# A nanobody interface on a TIGR03083 family protein

## The starting design

The starting design is a nanobody modelled against a TIGR03083 family protein from Micrococcales. Structures and outcomes alike are computed, so read every effect on binding as a prediction.

Target sequence: MRRAAEAVWQAVHSERRRLAADLSDLRDEQWRFPSLCRGWDVHDVLAHLVDTARTGRFAFVRDLLAARMDFDRANENGIAREKRQDPQDTINAFGEAANLTRTPPANLTTRLVEAIVHGEDIRRPLDIAGSYPEPAVVQALT

Starting nanobody: QVQLQESGGGLVQAGGSLRLSCAASGSLSDYPLMGWYRQAPGKQREFVAISSDTRAAYAGSVKGRFTISRDNAKNTVYLQMNSLEPEDTAVYYCNVRDYYGNYWGQGTQVTVSA

The predicted pose of the binder on its target:
Amino acid sequence: MRRAAEAVWQAVHSERRRLAADLSDLRDEQWRFPSLCRGWDVHDVLAHLVDTARTGRFAFVRDLLAARMDFDRANENGIAREKRQDPQDTINAFGEAANLTRTPPANLTTRLVEAIVHGEDIRRPLDIAGSYPEPAVVQALT
Amino acid sequence: QVQLQESGGGLVQAGGSLRLSCAASGSLSDYPLMGWYRQAPGKQREFVAISSDTRAAYAGSVKGRFTISRDNAKNTVYLQMNSLEPEDTAVYYCNVRDYYGNYWGQGTQVTVSA
Repeated sequence: MRRAAEAVWQAVHSERRRLAADLSDLRDEQWRFPSLCRGWDVHDVLAHLVDTARTGRFAFVRDLLAARMDFDRANENGIAREKRQDPQDTINAFGEAANLTRTPPANLTTRLVEAIVHGEDIRRPLDIAGSYPEPAVVQALT
Repeated sequence: QVQLQESGGGLVQAGGSLRLSCAASGSLSDYPLMGWYRQAPGKQREFVAISSDTRAAYAGSVKGRFTISRDNAKNTVYLQMNSLEPEDTAVYYCNVRDYYGNYWGQGTQVTVSA
């Protein structure tokens, strides 16, 4: 239903903007904090979110094929593409991508799950409280 | 809920070394993030080091002198402190984090004399 899809994207876009705001004043060492995402620091997770926000269904398949069907390699390739030398430039890229509605060939609610889970992967090592609207959490679970 | 016990603190002269240990009463492998914080008298608690399985980050004031490590088999996190300075004098707290919470030890005193 079109209204359900609009609600999911509104929640995704809102979470992207909140995350960008939460990261606006980090010290340089905080960008290198390990995240809850194994093998990635805070900056890597943000770069991954930029990559996924910019990746539509055809780009997703292309990138996975280029990674020889290895999802971890595809994610690392995407991080390498989107990670700027200056973390502020990565935040700016995330802000520019925040309103995009691109998605892999998967259930749309996976976009909200990704935004919430990776938001926590970043916020936990930084000791930043996440506050997610209950409707967004419910939609992520349906 | 994990319980954390720090040890290895004490008195040391400037330029000396100490190794702090943090033993967990639960499965430390369930806690992806571990770290050390410190609090000097009259100051706020400040970040020292944070580690995952594969990465570590340090406060600028201790980088190059302190090393965080973990031994998953012993369920223990370490902080090796070299080239200690009087400014390193503080109570050092072990910390673990996951998606659910933020867990602290009781602290161990480190005193660096001039």

Numbering runs sequentially along each chain, without an antibody scheme.

The nanobody covers two neighbouring patches. The first is the target stretch from R32 to D44, mostly loop. Binder F47, I50 and A57 lie against target F33; binder L33, I50 and S52 meet target P34; and binder P32 and L33 touch target L36. At the polar rim, binder D53 pairs with target R38, and binder R55 with target D41 and D44.

The second patch runs from target E120 to D127. Here CDR3 supplies R97, which hydrogen-bonds to the backbone of target R124 and P125, and Y99, which hydrogen-bonds to target D121.

Each mutant is compared with the baseline, the best design up to that point. All changes are in the binder.

## CDR3 and its CDR2 neighbours

The first mutant carries Y100→D, at a CDR3 tyrosine with no stable contact to the target. It scores far below the baseline, and no reliable binding pose emerges. Lost contacts cannot explain this; the ring may support the CDR3 loop, or the new charge may be unwelcome near target E120 and D121.

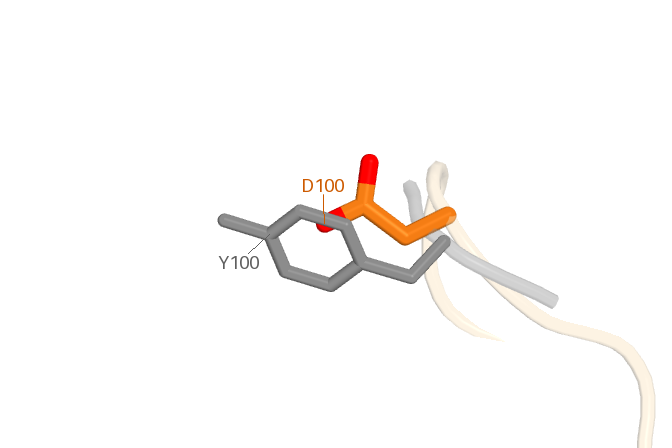
Y100→D overlaid on the baseline pose, with the old side chain gray and the new one orange; target residues, blue in these close-ups, are too distant to be drawn here. Each close-up shows one of several predicted models, with close polar atoms joined by dashes; the discussion ignores those that don't recur across predictions.

Next, S51→N in CDR2 comes with N102→L in CDR3. The original residues only graze target P34 and D127, respectively. Predicted binding is much weaker, and the complex cannot be placed with confidence. One change adds bulk and the other removes a polar group near a charge, but their effects cannot be separated.

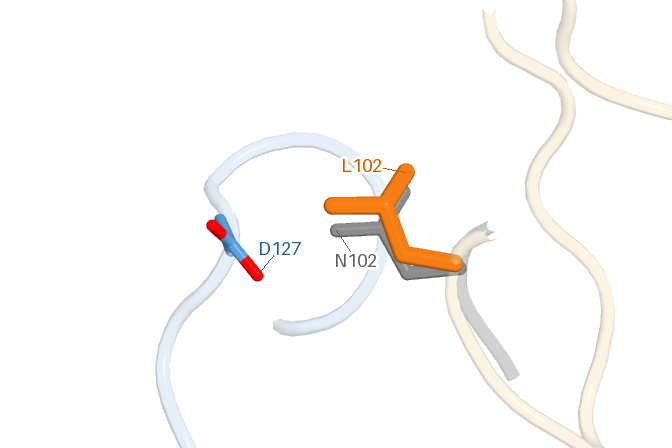
N102→L overlaid on the baseline pose, with target D127.

Another pair combines R55→K in CDR2 with G101→D in CDR3. R55 lies along target G39, W40 and D41, hydrogen-bonds to the G39 backbone and forms salt bridges with D41 and D44; G101 has no consistent contact. The pair is predicted to be beneficial and becomes the baseline.

K55 still covers target G39 to D41 and adds P34, but gives up the hydrogen bond and salt bridges. The backbones of binder D101 and D98 now hydrogen-bond to target R124, while binder R97 loses its bond to the P125 backbone. Better anchoring of CDR3 may outweigh the losses, though neither change can be credited alone.

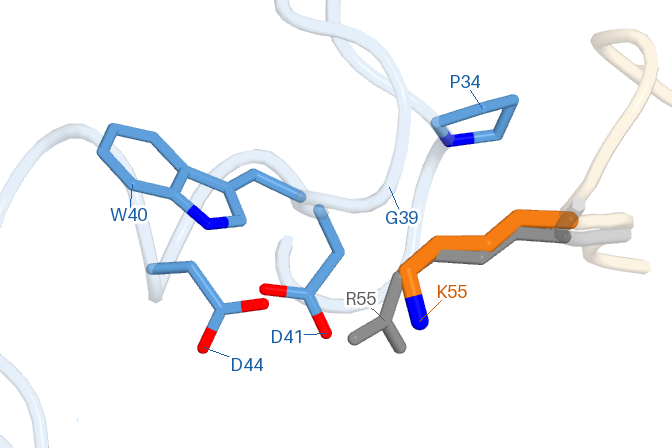
R55→K beside target P34, G39, W40, D41 and D44.

R97→K alters a CDR3 arginine that, in this baseline, hydrogen-bonds to the target R124 backbone and forms a salt bridge with D127. The mutant scores above the baseline and is carried forward. K97 keeps the salt bridge and rests on target P125, and framework Y37 gains a hydrogen bond to target D127. The slimmer lysine plausibly preserves the charge pairing while letting the tyrosine reach the same carboxylate.

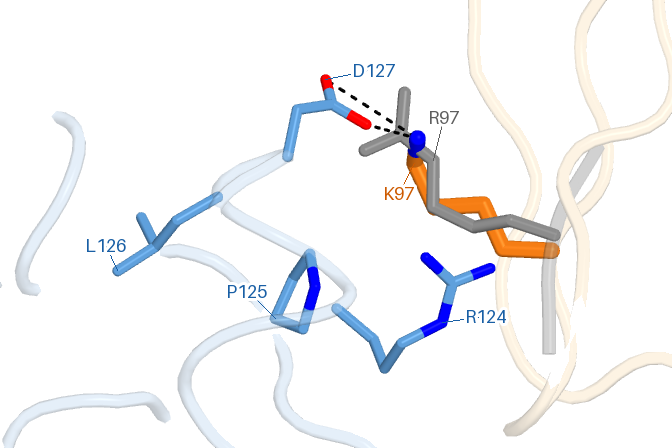
R97→K with target R124, P125, L126 and D127.

Y58→K in CDR2 is then paired with Y99→E in CDR3. Y58 only brushes target E29, whereas Y99 contacts target L36, E120 and D121, hydrogen-bonds to D121 and binds R124 through its backbone. The combination is predicted to be strongly deleterious and yields no dependable pose. Replacing a well-packed ring with a carboxylate beside two target acids is a likely cause, although K58 may contribute.

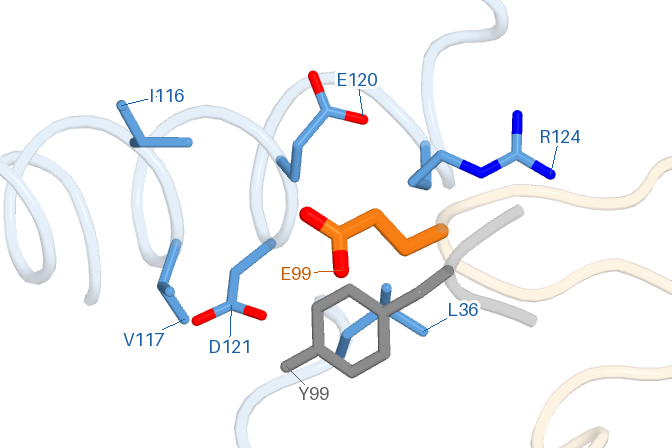
Y99→E overlaid on the baseline pose, with target L36, I116, V117, E120, D121 and R124.

Y100→D returns on the current baseline, where the tyrosine lightly touches target R124. Predicted binding is weaker, though this time a pose holds. D100 makes the same marginal contact and forms no salt bridge with the arginine. Two losses in different backgrounds suggest that tyrosine suits this position for reasons beyond direct contact.

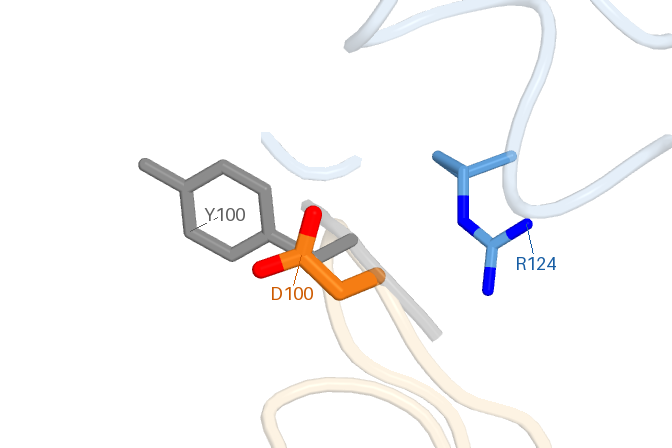
Y100→D near target R124.

## The charged rim and the target loop

D53→Y replaces a CDR2 aspartate that sits against target R38. This mutant scores below the baseline. The tyrosine also lies against R38, but binder Y99 loses its backbone bond to target R124. An acid probably complements the arginine better, even though the baseline shows no salt bridge here.

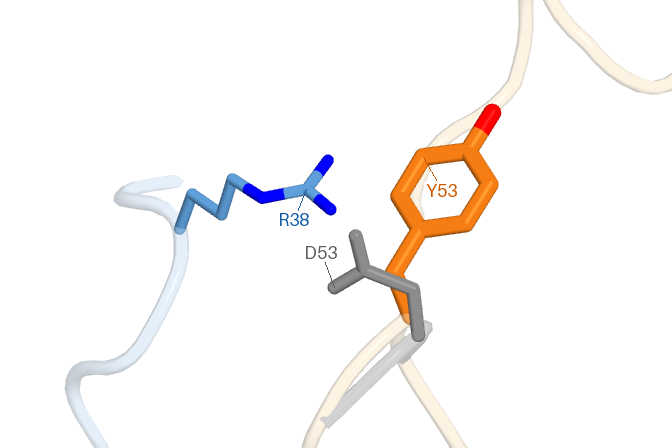
D53→Y against target R38.

With K97→W, a bulky aromatic replaces the lysine that contacts target P125 and pairs with D127. The change is predicted to be highly deleterious, leaving no trustworthy pose. Tryptophan cannot form the salt bridge, and its rigid rings may not fit in this spot.

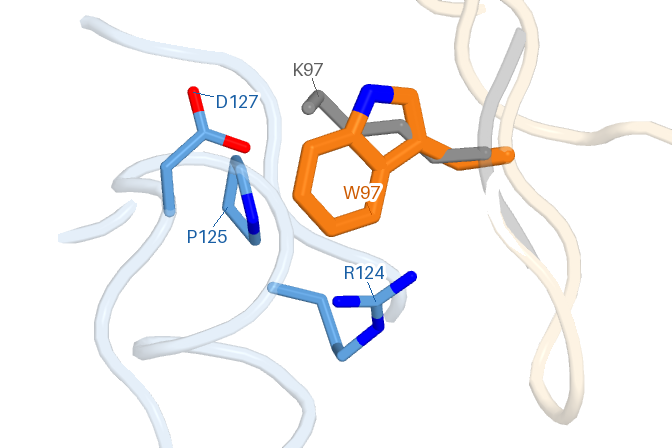
K97→W overlaid on the baseline pose, with target R124, P125 and D127.

K55→N shortens the side chain that spans target P34, G39, W40 and D41. Predicted binding weakens. N55 makes only glancing contact with target R32, P34 and D41, so it seems too short to cover the loop, and it also lacks a positive charge for this acidic edge.

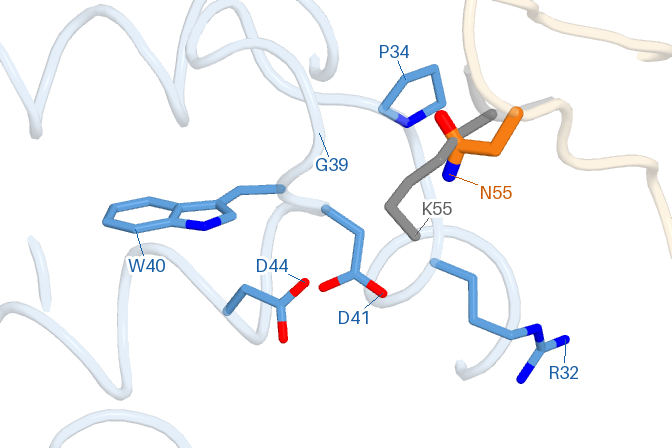
K55→N with target R32, P34, G39, W40, D41 and D44.

S52→T adds a methyl group to the CDR2 serine lying against target P34. It scores below the baseline. T52 keeps that contact and binder Y31 gains contacts with target L36, R38 and G39, but three others disappear: binder P32 with target L36, L33 with P34, and K55 with D41. Even a small branch appears to shift the surrounding packing.

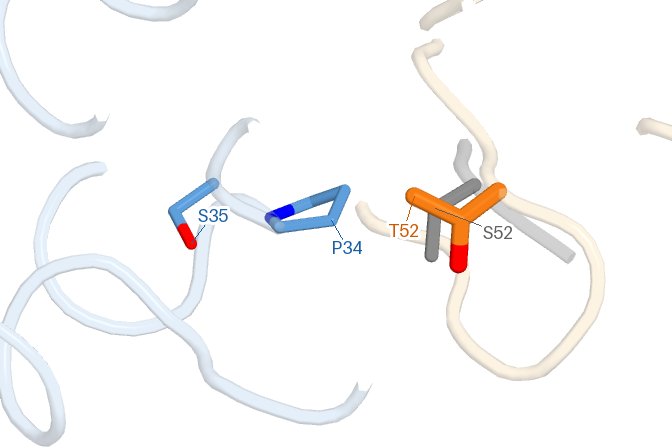
S52→T beside target P34 and S35.

In CDR1, L33→V trims a leucine that links both patches by touching target P34, L36 and P125. The change is predicted to be neutral, and the baseline keeps leucine. V33 retains P34 and L36 but misses P125; binder K55 also loses target G39 and D41, and binder Y99 its backbone bond to R124. A smaller aliphatic residue seems adequate, though the contacts do not explain why these losses cost so little.

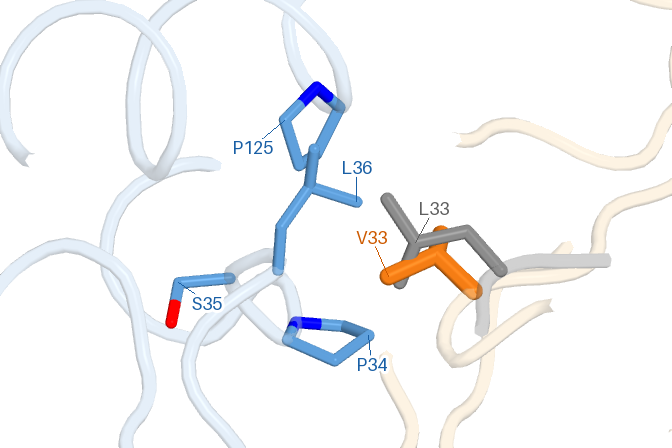
L33→V with target P34, S35, L36 and P125.

S52→K puts a long, charged residue in place of the serine at target P34. Predicted binding is much weaker. K52 extends over target P34, S35 and L36, and binder K97 gains R124, but binder K55 pulls away from P34 and D41. Taken with the threonine result, this suggests that position 52 has little spare room. A positive charge near target R38 may add to the penalty.

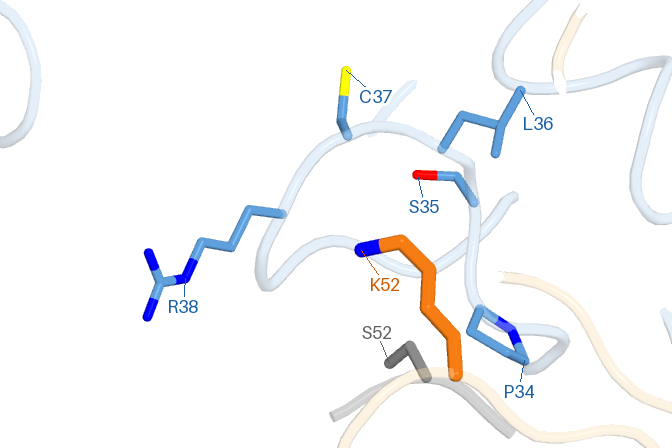
S52→K with target P34, S35, L36, C37 and R38.

S51→L enlarges the neighbouring serine, which scarcely reaches target P34. The mutant falls below the baseline. L51 adds no real contact, while binder Y99 loses its packing on target E120 and its hydrogen bonds to D121 and R124. The effect looks indirect, perhaps passed on through altered packing within the nanobody.

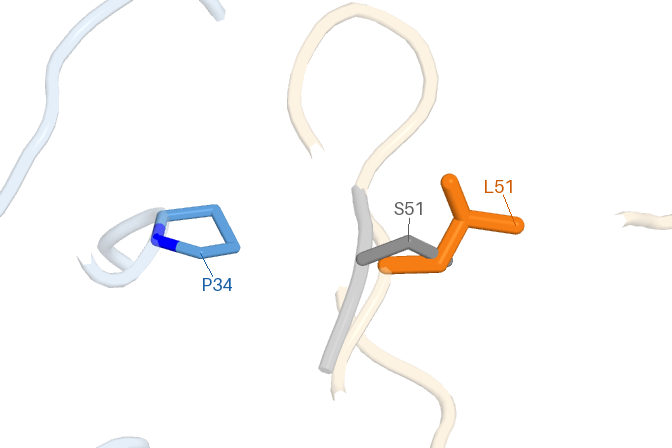
S51→L near target P34.

## CDR1 and the lysine positions

K97→F again removes the lysine that meets target P125 and D127. It scores about level with the baseline and is not carried forward. However, the nanobody adopts a different pose, with F97 against target S14 and R17. The tie therefore gives no evidence that phenylalanine suits the original site; as with tryptophan, that arrangement is not recovered without the positive charge.

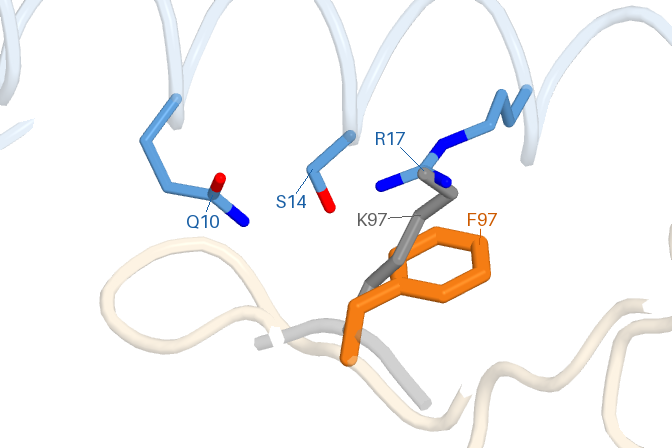
K97→F with the old binder overlaid on the new pose, beside target Q10, S14 and R17.

K55→M offers similar length without charge where the lysine covers target P34 and G39 to D41. It is predicted to be strongly deleterious, with no well-defined pose. Since asparagine also fares poorly, length alone seems insufficient. A positive charge near target D41 and D44 probably matters even without a modelled salt bridge.

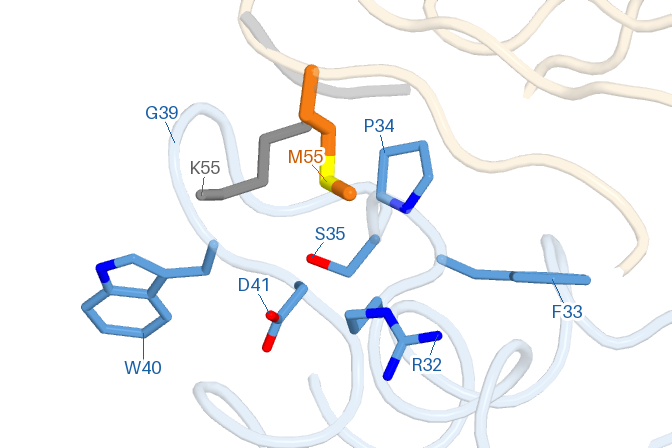
K55→M overlaid on the baseline pose, with target R32, F33, P34, S35, G39, W40 and D41.

L33→Y introduces a ring where leucine fits among target P34, L36 and P125. The mutant scores far below the baseline and has no convincing pose. Because valine is tolerated, the likely problem is excess bulk or a hydroxyl buried among nonpolar groups.

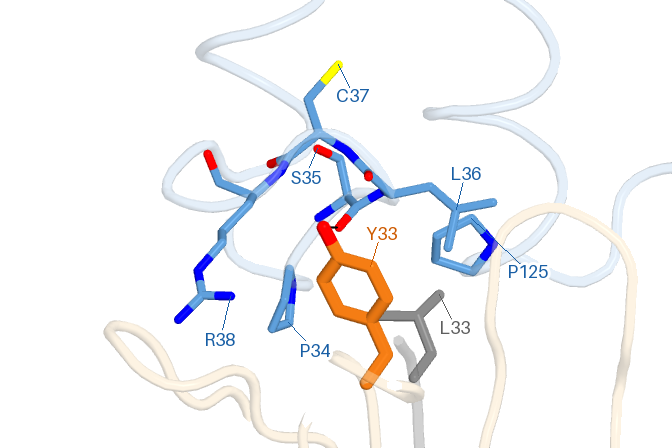
L33→Y with target P34, S35, L36, C37, R38 and P125.

P32→N replaces the CDR1 proline that rests on target L36. Predicted binding is stronger, and the change is kept. N32 itself has no lasting target contact, but its neighbours engage: binder D30 forms a salt bridge with target R38, and binder Y31 hydrogen-bonds to the S35 backbone and lies against L36. Removing proline's backbone restraint may let CDR1 settle onto the loop. That apparently outweighs binder K55 losing target P34, and binder Y99 losing its E120 contact and D121 hydrogen bond.

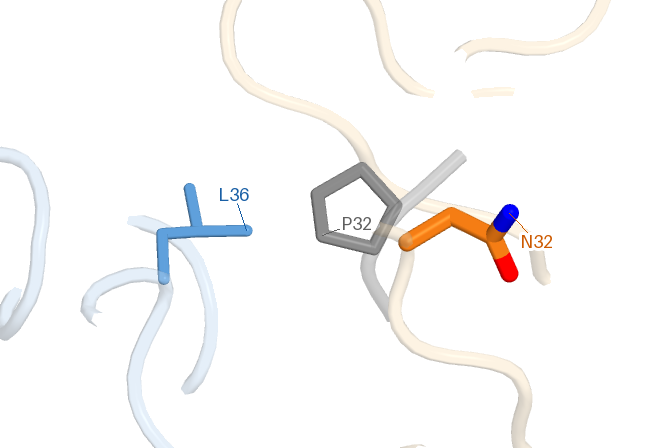
P32→N near target L36.

## What this target wants

The best design overall carries P32→N, R55→K, R97→K and G101→D. It scores far above the start, and its interface is predicted with confidence.

Final nanobody: QVQLQESGGGLVQAGGSLRLSCAASGSLSDYNLMGWYRQAPGKQREFVAISSDTKAAYAGSVKGRFTISRDNAKNTVYLQMNSLEPEDTAVYYCNVKDYYDNYWGQGTQVTVSA

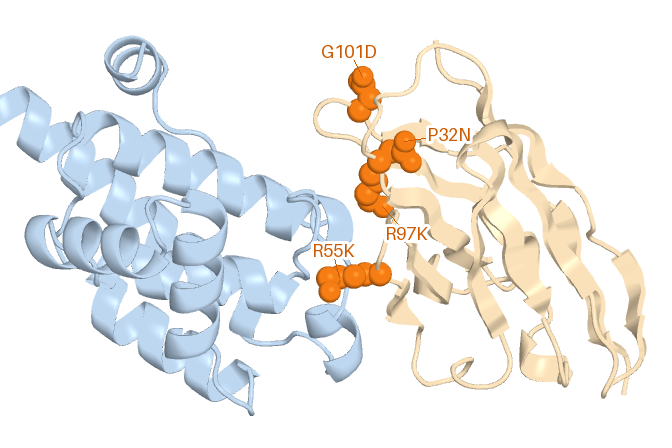
The final complex, with the target pale blue, the binder pale orange and side chains that differ from the start as orange spheres.

The predictions favor a close-fitting nonpolar centre. Binder F47, I50 and A57 cover target F33, while leucine or valine at binder 33 meets target P34 and L36. Serine is preferred at binder 51 and 52, and asparagine over proline at 32, where it accompanies closer packing of binder Y31 on the target loop.

Around that centre, they favor matched charges: binder D30 and D53 facing target R38, a long positive residue at 55 near target D41, and lysine at 97 sharing target D127 with binder Y37. The backbones of binder D98 and D101 hold target R124, although D101 and K55 are only ever introduced together.

The models disfavor aromatics at binder 33, 53 and 97, added bulk at 51 and 52, uncharged residues at 55, and aspartate at 100. An acid at 99 is also suspect, on the evidence of one double mutant.